Q: What is the target?

A: It is the FAD assembly factor SdhE from Candidatus Endolissoclinum faulkneri, or possibly one domain of it.

Q: The binder is an antibody Fv, and these are the sequences.

Target: MTKALEARKKQLRYRSTHTGSKDTELILGQFANKHLESLGESDLDKYEHLLNIEHNLLYRLITNKKIPDKELDTSVLQMLRMLTLNCIK

Starting Fv: VH: EVKLHQSGAELVNPGASVKISCKAPGYTYTGFRMEWVKQRPGHGLEWIGEIYTYDGYTNYNEKFKDKATFTADTSSNTAYMQLSSLTSDDSAVYYCAKRPRFYWGQGTTVTVSS VL: DIELTQSPSSMYASLGERVTITCKASQDTSNYMNWFQQKPGKSPKTLIYHANNLMDGVPSRFSGSGSGQDYSLIISSLEFEDMGIYYCLQKVNGIFTFGGGTKLELK

Predicted structure:
């Protein structure tokens, strides 16, 4: 694992717990704990892109309250949606 | 189709510098990754490097690290590439492309006078 | 060293023909392989990203396949509008590398 890839994962892990919304941070933190270390670079691109959108929009996407644009409709979003079902019971 | 908007063509003297802008339309994001690509006439595509506008992280192709400098203005969704100490080898079309899916700009032609 | 070999460098094909363009990486790219089309005087257009994901608005006759080091762009039935130069792009260890390109011309 390169130093750059490790630094990227470290930043993403930090951001997963520092989005500014407790409900979103719970879901993203669980995702990061469970999956982040095993993601390849293509999936890291997908996850990073989701973290770069506005947090209210992100929450609505991961809780199935908004239909994603095709750019956002990825396997990573589906993993987050499945995790959401387990967290919000 | 999403298209990025690049600044216009440049005709410049050897030894000068040029700064190319690339604006991404659409959402307000906290950041994005912008790739810069060179294409000389009759040649293929060559990756120059990238900037992550979230934190200003840059990653340069070693060939271009002393030639290109990336900056960004996140509030305007605009990335910049400055090319320095221009020579005839720098005459090319320069593209920006936004990750993750690679939406391309229209290209900026730089011509270094002989 | 990181290398990406695109084949063929050029080809002629007839309308309706199945066309296959290949890119072989020197290392496993973990499906980080993109395909672009460039028509004369135009910017590149993304066809396929992350090995097999078709971009919006790209006709379904285009597809991507492969894994590891070996990837292909497939045009199931060539149309006259498919003329141009095709490029692949890999990312390995933070480095992007373009293939050399394939010029596709109609017979």
């Amino acid at each position: 694992m390169t130093k750059a890839l490790e630094a990227r994962k470290k930043q993403l892990r930090y951001r997963s717990t520092h989005t500014g919304s407790k409900d979103t941070e719970l879901i993203l933190g669980q995702f990061a704990n469970k999956h982040l270390e095993s993601l390849g670079e293509s999936d890291l691109d997908k996850y990073e892109h989701l973290l770069n959108i506005e947090h209210n929009l992100l929450y609505r996407l991961i809780t199935n309250k908004k239909i994603p644009d095709k750019e956002l409709d990825t396997s990573v979003l589906q993993m987050l949606r499945m995790l959401t079902l387990n967290c919000i019971k | 189709e999403v298209k990025l908007h690049q600044s216009g063509a440049e005709l410049v003297n050897p030894g000068a510098s040029v700064k190319i802008s690339c604006k991404a339309p659409g959402y307000t994001y906290t950041g994005f990754r912008m790739e810069w690509v060179k294409q000389r006439p009759g040649h293929g595509l060559e990756w120059i490097g990238e900037i992550y506008t979230y934190d200003g992280y840059t990653n340069y192709n070693e060939k271009f690290k002393d030639k290109a400098t990336f900056t960004a203005d996140t509030s305007s969704n605009t990335a910049y590439m400055q090319l320095s100490s221009l020579t005839s080898d720098d005459s090319a079309v320069y593209y920006c492309a936004k990750r993750p899916r690679f939406y391309w700009g229209q290209g900026t032609t730089v011509t270094v006078s002989s | 060293d990181i290398e990406l070999t695109q084949s063929p460098s050029s080809m002629y094909a007839s309308l309706g023909e199945r066309v296959t363009i290949t890119c072989k990486a020197s290392q496993d790219t973990s499906n980080y392989m993109n395909w672009f089309q460039q028509k004369p005087g135009k910017s590149p257009k993304t066809l396929i990203y992350h090995a097999n994901n078709l971009m919006d608005g790209v006709p379904s006759r285009f597809s991507g396949s492969g894994s590891g080091q070996d990837y292909s762009l497939i045009i199931s039935s060539l149309e006259f509008e498919d003329m141009g130069i095709y490029y692949c792009l890999q990312k390995v260890n933070g480095i992007f590398t373009f293939g050399g390109g394939t010029k596709l011309e109609l017979k």

Where does it sit?

A: On a largely helical, charged surface that includes R8, Q11, R15, the stretch from E41 to I53, K70 and E71. Target residues have no prefix, while H: and L: mark the heavy and light chains, each numbered sequentially. Every structure and binding outcome here is computed, not measured. Each step is compared with the parent, the best design so far.

Q: H:P100, in CDR-H3, rests against H49, and L:Y32 lies across E41, S42 and D45, hydrogen bonding to D45. Is predicted binding preserved, improved or reduced by H:P100->T with L:Y32->N?

A: Reduced, sharply. No reliable complex emerges. Asparagine probably cannot cover the surface that tyrosine does, though either substitution could be responsible.

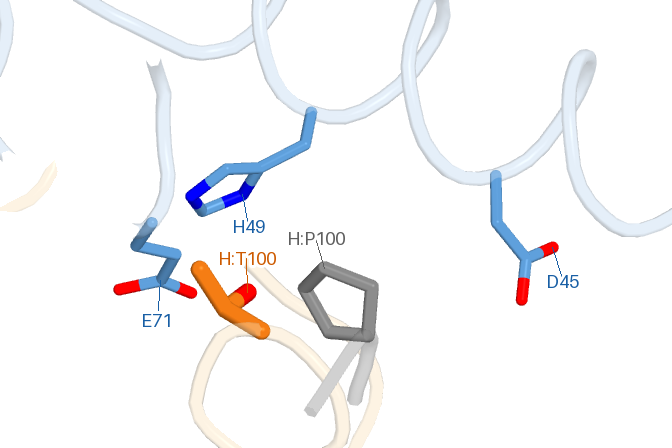
H:P100->T overlaid on the parent's pose near D45, H49 and E71, with the old side chain gray, the new one orange and target residues blue. The close-ups each come from a single predicted structure, whose polar contacts are dashed; the text counts only contacts that most of the models share.

Q: The backbone of H:G31 hydrogen bonds to N52, and H:K98 forms a salt bridge with E71. Does H:G31->H with H:K98->E weaken or strengthen modelled binding?

A: It weakens it. The histidine keeps the backbone bond, but the glutamate makes no lasting contact, and H:T30 loses a bond to N52. Although H:R101 and H:Y29 form new bonds to E71, adding negative charge nearby may be costly.

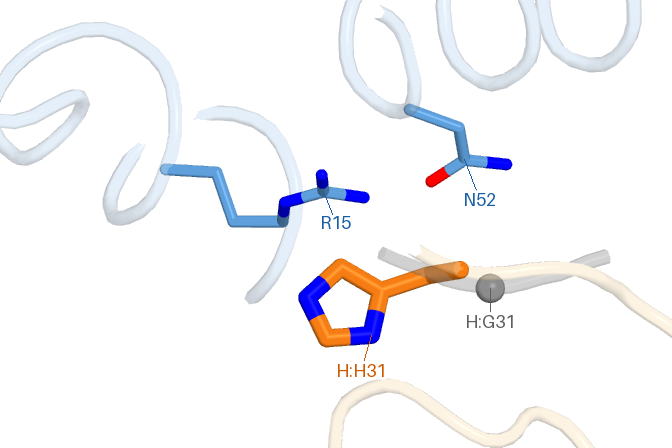
H:G31->H beside R15 and N52.

Q: Should I prioritize H:G31->S with L:Y49->R? The glycine has that bond to N52, and the framework tyrosine only grazes K70.

A: No, predicted binding falls steeply, and the Fv finds no convincing placement. Arginine might repel K70, or the loop might need glycine's flexibility.

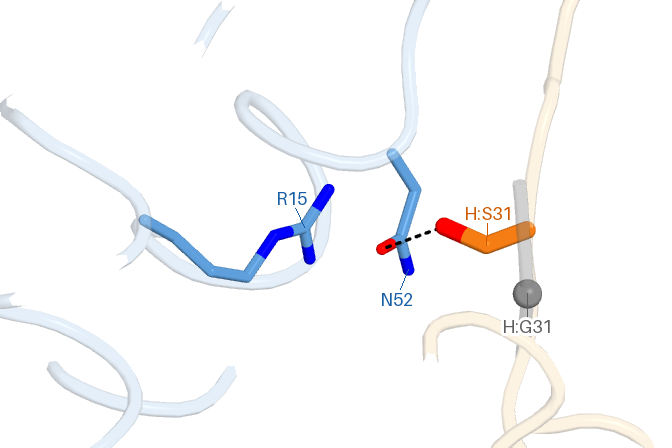
H:G31->S with R15 and N52.

Q: H:P100 touches H49, and L:D56 pairs with K70. What's the likely effect of H:P100->V with L:D56->G?

A: A predicted loss in binding. Valine touches D45 as well as H49, but glycine gives up the K70 salt bridge, which may outweigh the added contact.

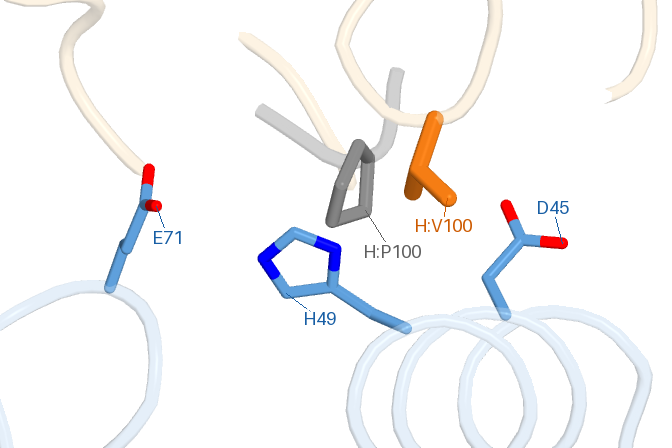
H:P100->V near D45, H49 and E71.

Q: H:D55 hydrogen bonds to Q11. Is H:D55->S, with H:P100->R at the H49 contact, predicted to improve on the parent?

A: No, it is a long way backward, with no dependable pose. Serine may be too short for Q11, and arginine may fit poorly near K46 despite the surrounding acids.

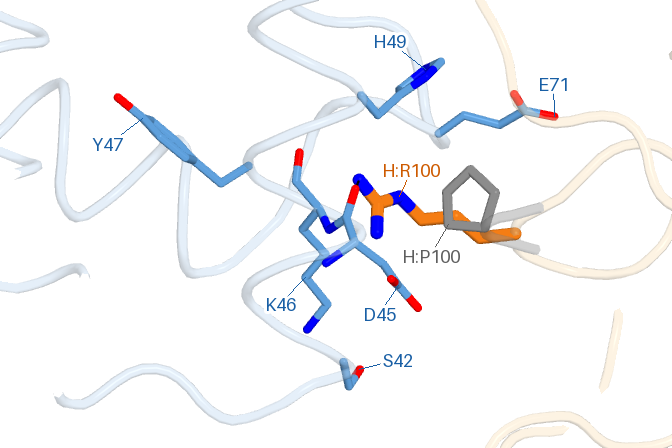
H:P100->R among S42, D45, K46, Y47, H49 and E71.

Q: H:Y29 lies against H49, N52 and I53, and H:G31 bonds to N52. Where do H:Y29->L and H:G31->Q leave predicted binding?

A: Reduced. Glutamine retains the backbone bond, but leucine loses steady contact and H:T30 loses two bonds to N52. The aromatic ring may help seat CDR-H1.

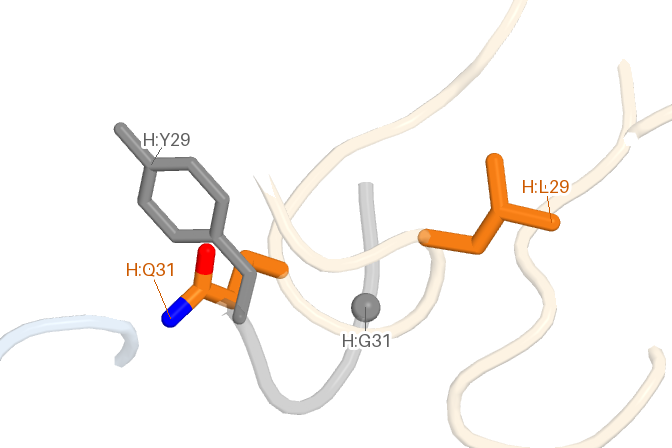
H:Y29->L and H:G31->Q, with the parent overlaid on the new pose and no target residue close enough to draw.

Q: H:Y54 leans on Q11 and R15. Does H:Y54->W, with H:Y29->H at the H49, N52 and I53 patch, weaken or strengthen modelled binding?

A: It weakens it greatly, leaving no trustworthy pose. Both positions stay aromatic, so ring size or polarity may matter at one or both.

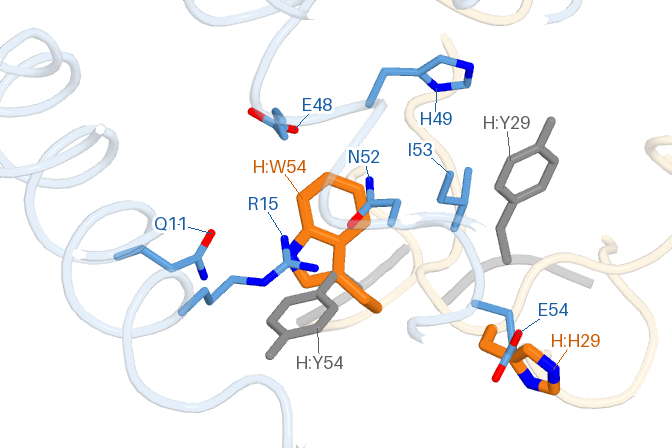
H:Y54->W and H:Y29->H overlaid on the parent's pose near Q11, R15, H49, N52 and I53.

Q: H:R33 forms a salt bridge with E48 while lying against the like-charged R8. Should I prioritize H:R33->K, with H:G31->S at the N52 backbone bond?

A: No, predicted binding drops heavily and the pose is uncertain. Lysine keeps the charge but lacks arginine's flat, multiply bonding tip. Serine also appears in an earlier large loss, so both are suspect.

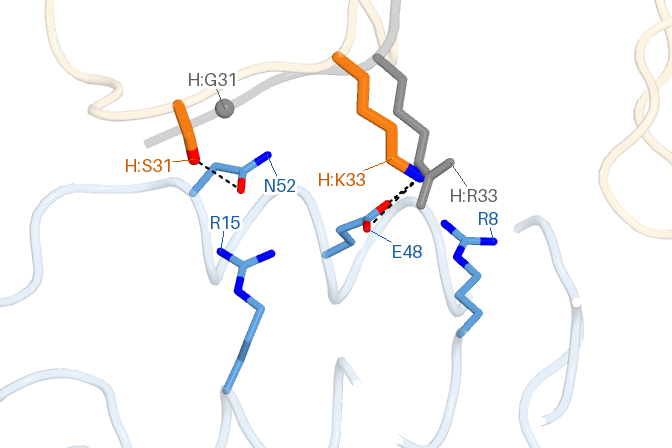
H:R33->K and H:G31->S with R8, R15, E48 and N52.

Q: H:R99 pairs with D45, also near R8, and L:G94 just brushes E41. What's the likely effect of H:R99->L with L:G94->Y?

A: A large predicted loss, without a credible complex. Leucine cannot make the salt bridge, and tyrosine may crowd CDR-L3.

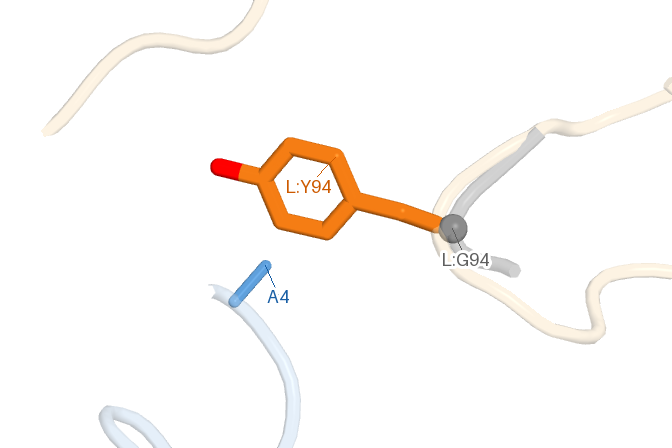
L:G94->Y overlaid on the parent's pose near A4.

Q: H:Y54 covers Q11 and R15, and H:R101 touches E71. Is H:Y54->D with H:R101->K a predicted improvement?

A: No, it is much worse, and no pose is well supported. Aspartate could in principle pair with R15, but the tyrosine's broad surface may be worth more. The lysine's share is unknown.

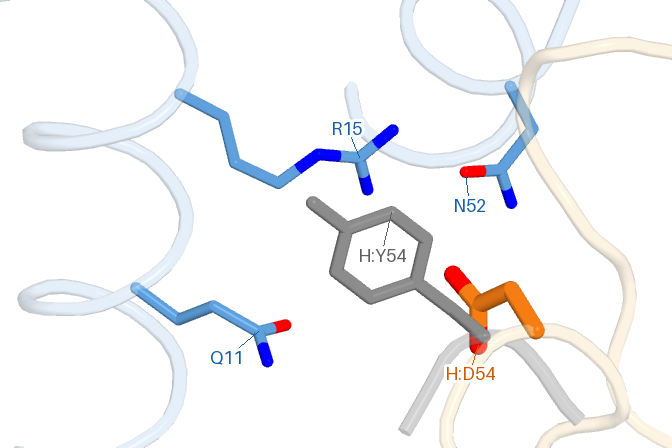
H:Y54->D overlaid on the parent's pose near Q11, R15 and N52.

Q: H:P100 meets H49, and L:K91 pairs with E41 near R8. Is predicted binding preserved, improved or reduced by H:P100->Y with L:K91->R?

A: Greatly improved, and this becomes the parent. Tyrosine spans D45, K46 and H49, while arginine keeps the E41 salt bridge. H:Y57 gains contact with A4 and A7, and H:N59 with A4. The ring plausibly fills space that proline leaves open, though arginine may contribute too.

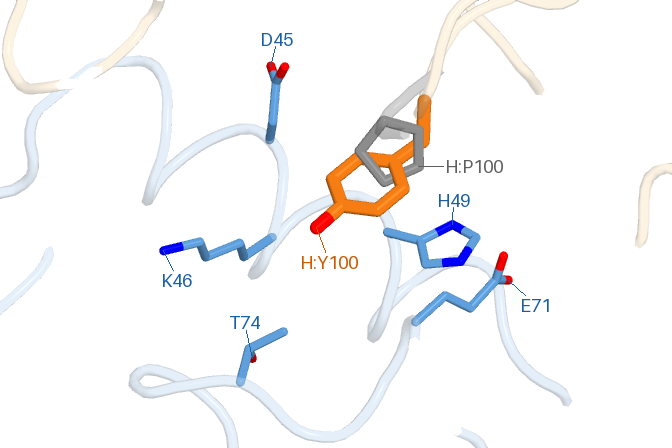
H:P100->Y among D45, K46, H49, E71 and T74.

Q: In this parent H:Y52 hydrogen bonds to R15 and E48, and L:I95 has no stable contact. Does H:Y52->N with L:I95->V weaken or strengthen modelled binding?

A: It strengthens it, so both carry forward. Asparagine only skims Q11 and E48, and valine makes no steady contact, so their own contacts don't explain the gain. The Fv may settle differently, since H:Y100 trades K46 for E71 and bonds to its backbone, although H:R101 loses a salt bridge there.

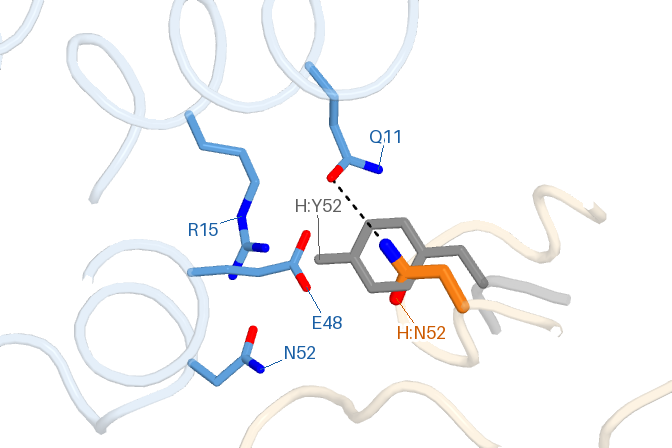
H:Y52->N with target residues Q11, R15, E48 and N52.

Q: H:T30 makes several hydrogen bonds with the target's N52, and L:V92 grazes E41. Should I prioritize H:T30->N with L:V92->H?

A: Yes, predicted binding rises, making this the parent. Asparagine keeps the backbone-to-backbone bond with N52 and reaches the backbone of L51, while histidine remains peripheral. H:R101 regains its E71 salt bridge, H:Y29 meets E54 and L:H50 meets D45. The longer amide may anchor CDR-H1 better, but its effect is not isolated.

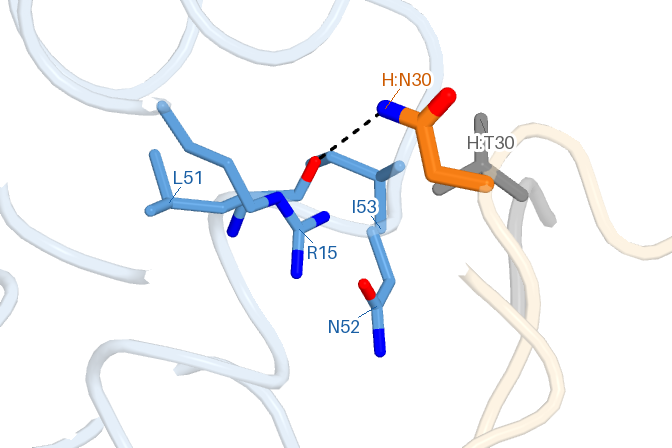
H:T30->N near R15, L51, N52 and I53.

Q: H:N52 now hydrogen bonds to Q11, and L:H92 brushes E41. What's the likely effect of H:N52->K with L:H92->N?

A: A large predicted loss. Lysine still bonds to Q11 but brings positive charge close to R15, and L:N92 stays marginal. H:Y54 loses R15 and H:Y100 loses its E71 backbone bond, so repulsion may be shifting the interface.

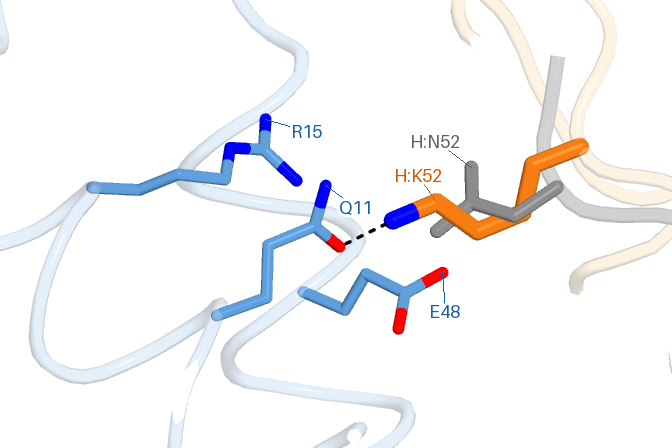
H:N52->K beside Q11, R15 and E48.

Q: H:Y100 contacts D45, H49 and E71, and L:Y32 still covers E41, S42 and D45. Is H:Y100->A with L:Y32->W predicted to be an improvement?

A: No, it is far behind, with no reliable placement. Alanine removes a broad contact surface, tryptophan lacks a hydroxyl to offer D45, and either could be decisive.

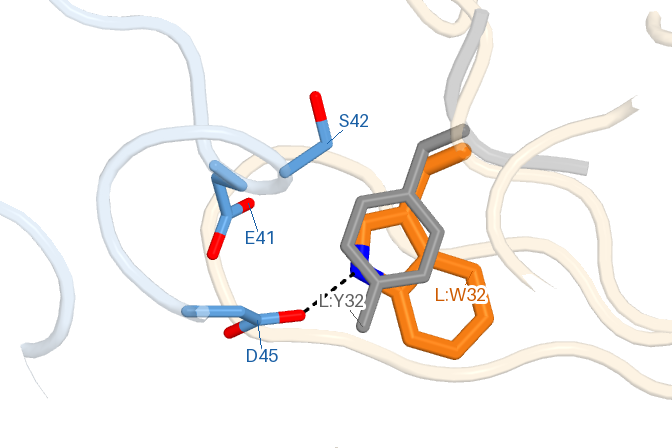
L:Y32->W with E41, S42 and D45.

Q: H:Y29 now rests on I53 and E54, and H:R33 lies against R8 and pairs with E48. How does predicted binding respond to H:Y29->D with H:R33->K?

A: It is sharply reduced. Aspartate hardly reaches the target, only grazing N52. Lysine keeps the E48 salt bridge but no longer lies snugly against R8 or E48. Lost surface contact at both positions is a plausible cause.

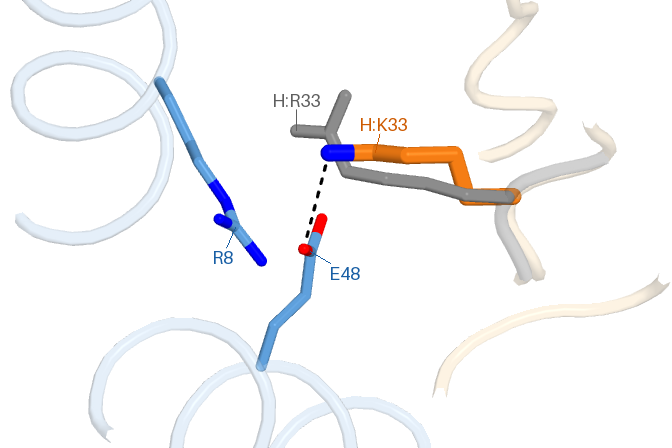
H:R33->K near R8 and E48.

Q: H:Y100 touches D45, H49 and E71, bonding to the E71 backbone, and L:H92 skims E41. Does H:Y100->L with L:H92->A weaken or strengthen modelled binding?

A: It weakens it. Leucine keeps D45 and H49 but loses E71, while alanine grazes E41 as histidine does. This suggests that tyrosine's reach and hydroxyl matter beyond hydrophobic bulk.

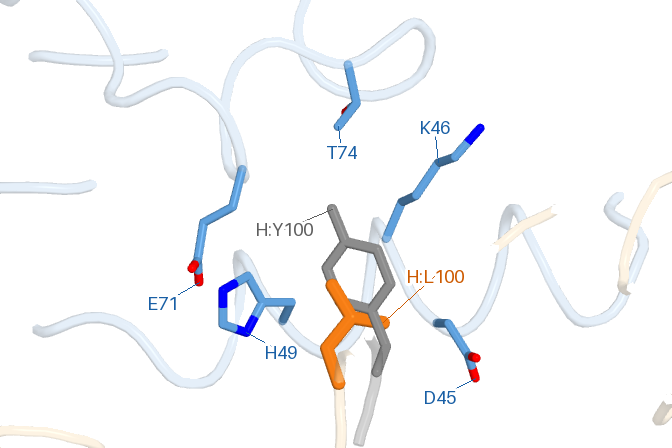
H:Y100->L among D45, K46, H49, E71 and T74.

Q: Which design is best overall?

A: The one carrying H:T30->N, H:Y52->N, H:P100->Y, L:K91->R, L:V92->H and L:I95->V. It is predicted to bind far better than the start, with a confidently modelled interface.

Final Fv: VH: EVKLHQSGAELVNPGASVKISCKAPGYTYNGFRMEWVKQRPGHGLEWIGEINTYDGYTNYNEKFKDKATFTADTSSNTAYMQLSSLTSDDSAVYYCAKRYRFYWGQGTTVTVSS VL: DIELTQSPSSMYASLGERVTITCKASQDTSNYMNWFQQKPGKSPKTLIYHANNLMDGVPSRFSGSGSGQDYSLIISSLEFEDMGIYYCLQRHNGVFTFGGGTKLELK

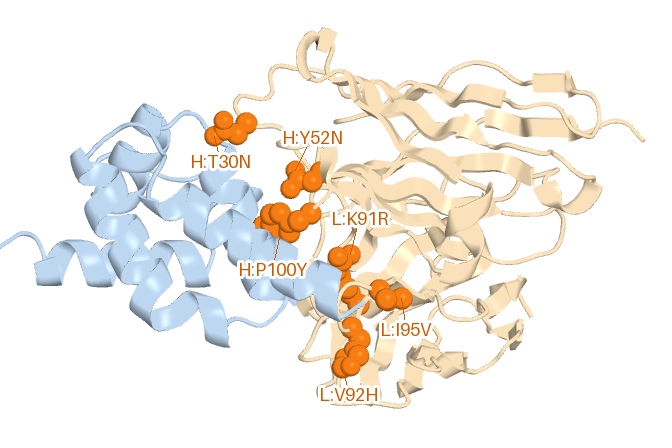
The final complex, with the target pale blue, the binder pale orange and side chains that differ from the start as orange spheres.

Q: What does this target want from a binder?

A: The predictions favor charges matched to its charged surface: arginines at L:91, H:99, H:33 and H:101 facing E41, D45, E48 and E71, and aspartate at L:56 facing K70.

They also favor tyrosines. H:Y100 spans D45, H49 and E71, L:Y32 covers E41, S42 and D45, H:Y29 meets I53 and E54, and H:Y54 lies on Q11 and R15. Compact residues supply hydrogen bonds, with H:N30 and H:G31 holding the target's L51 and N52 region, and H:N52 and H:D55 engaging Q11.

The predictions argue against positive charge at H:52, negative charge at H:98, side chains at H:31, and replacing those tyrosines, even with other aromatics. Variants with lysine for arginine at H:33 or H:101 also fare badly. Because every step combines two substitutions, each single-position preference remains an inference.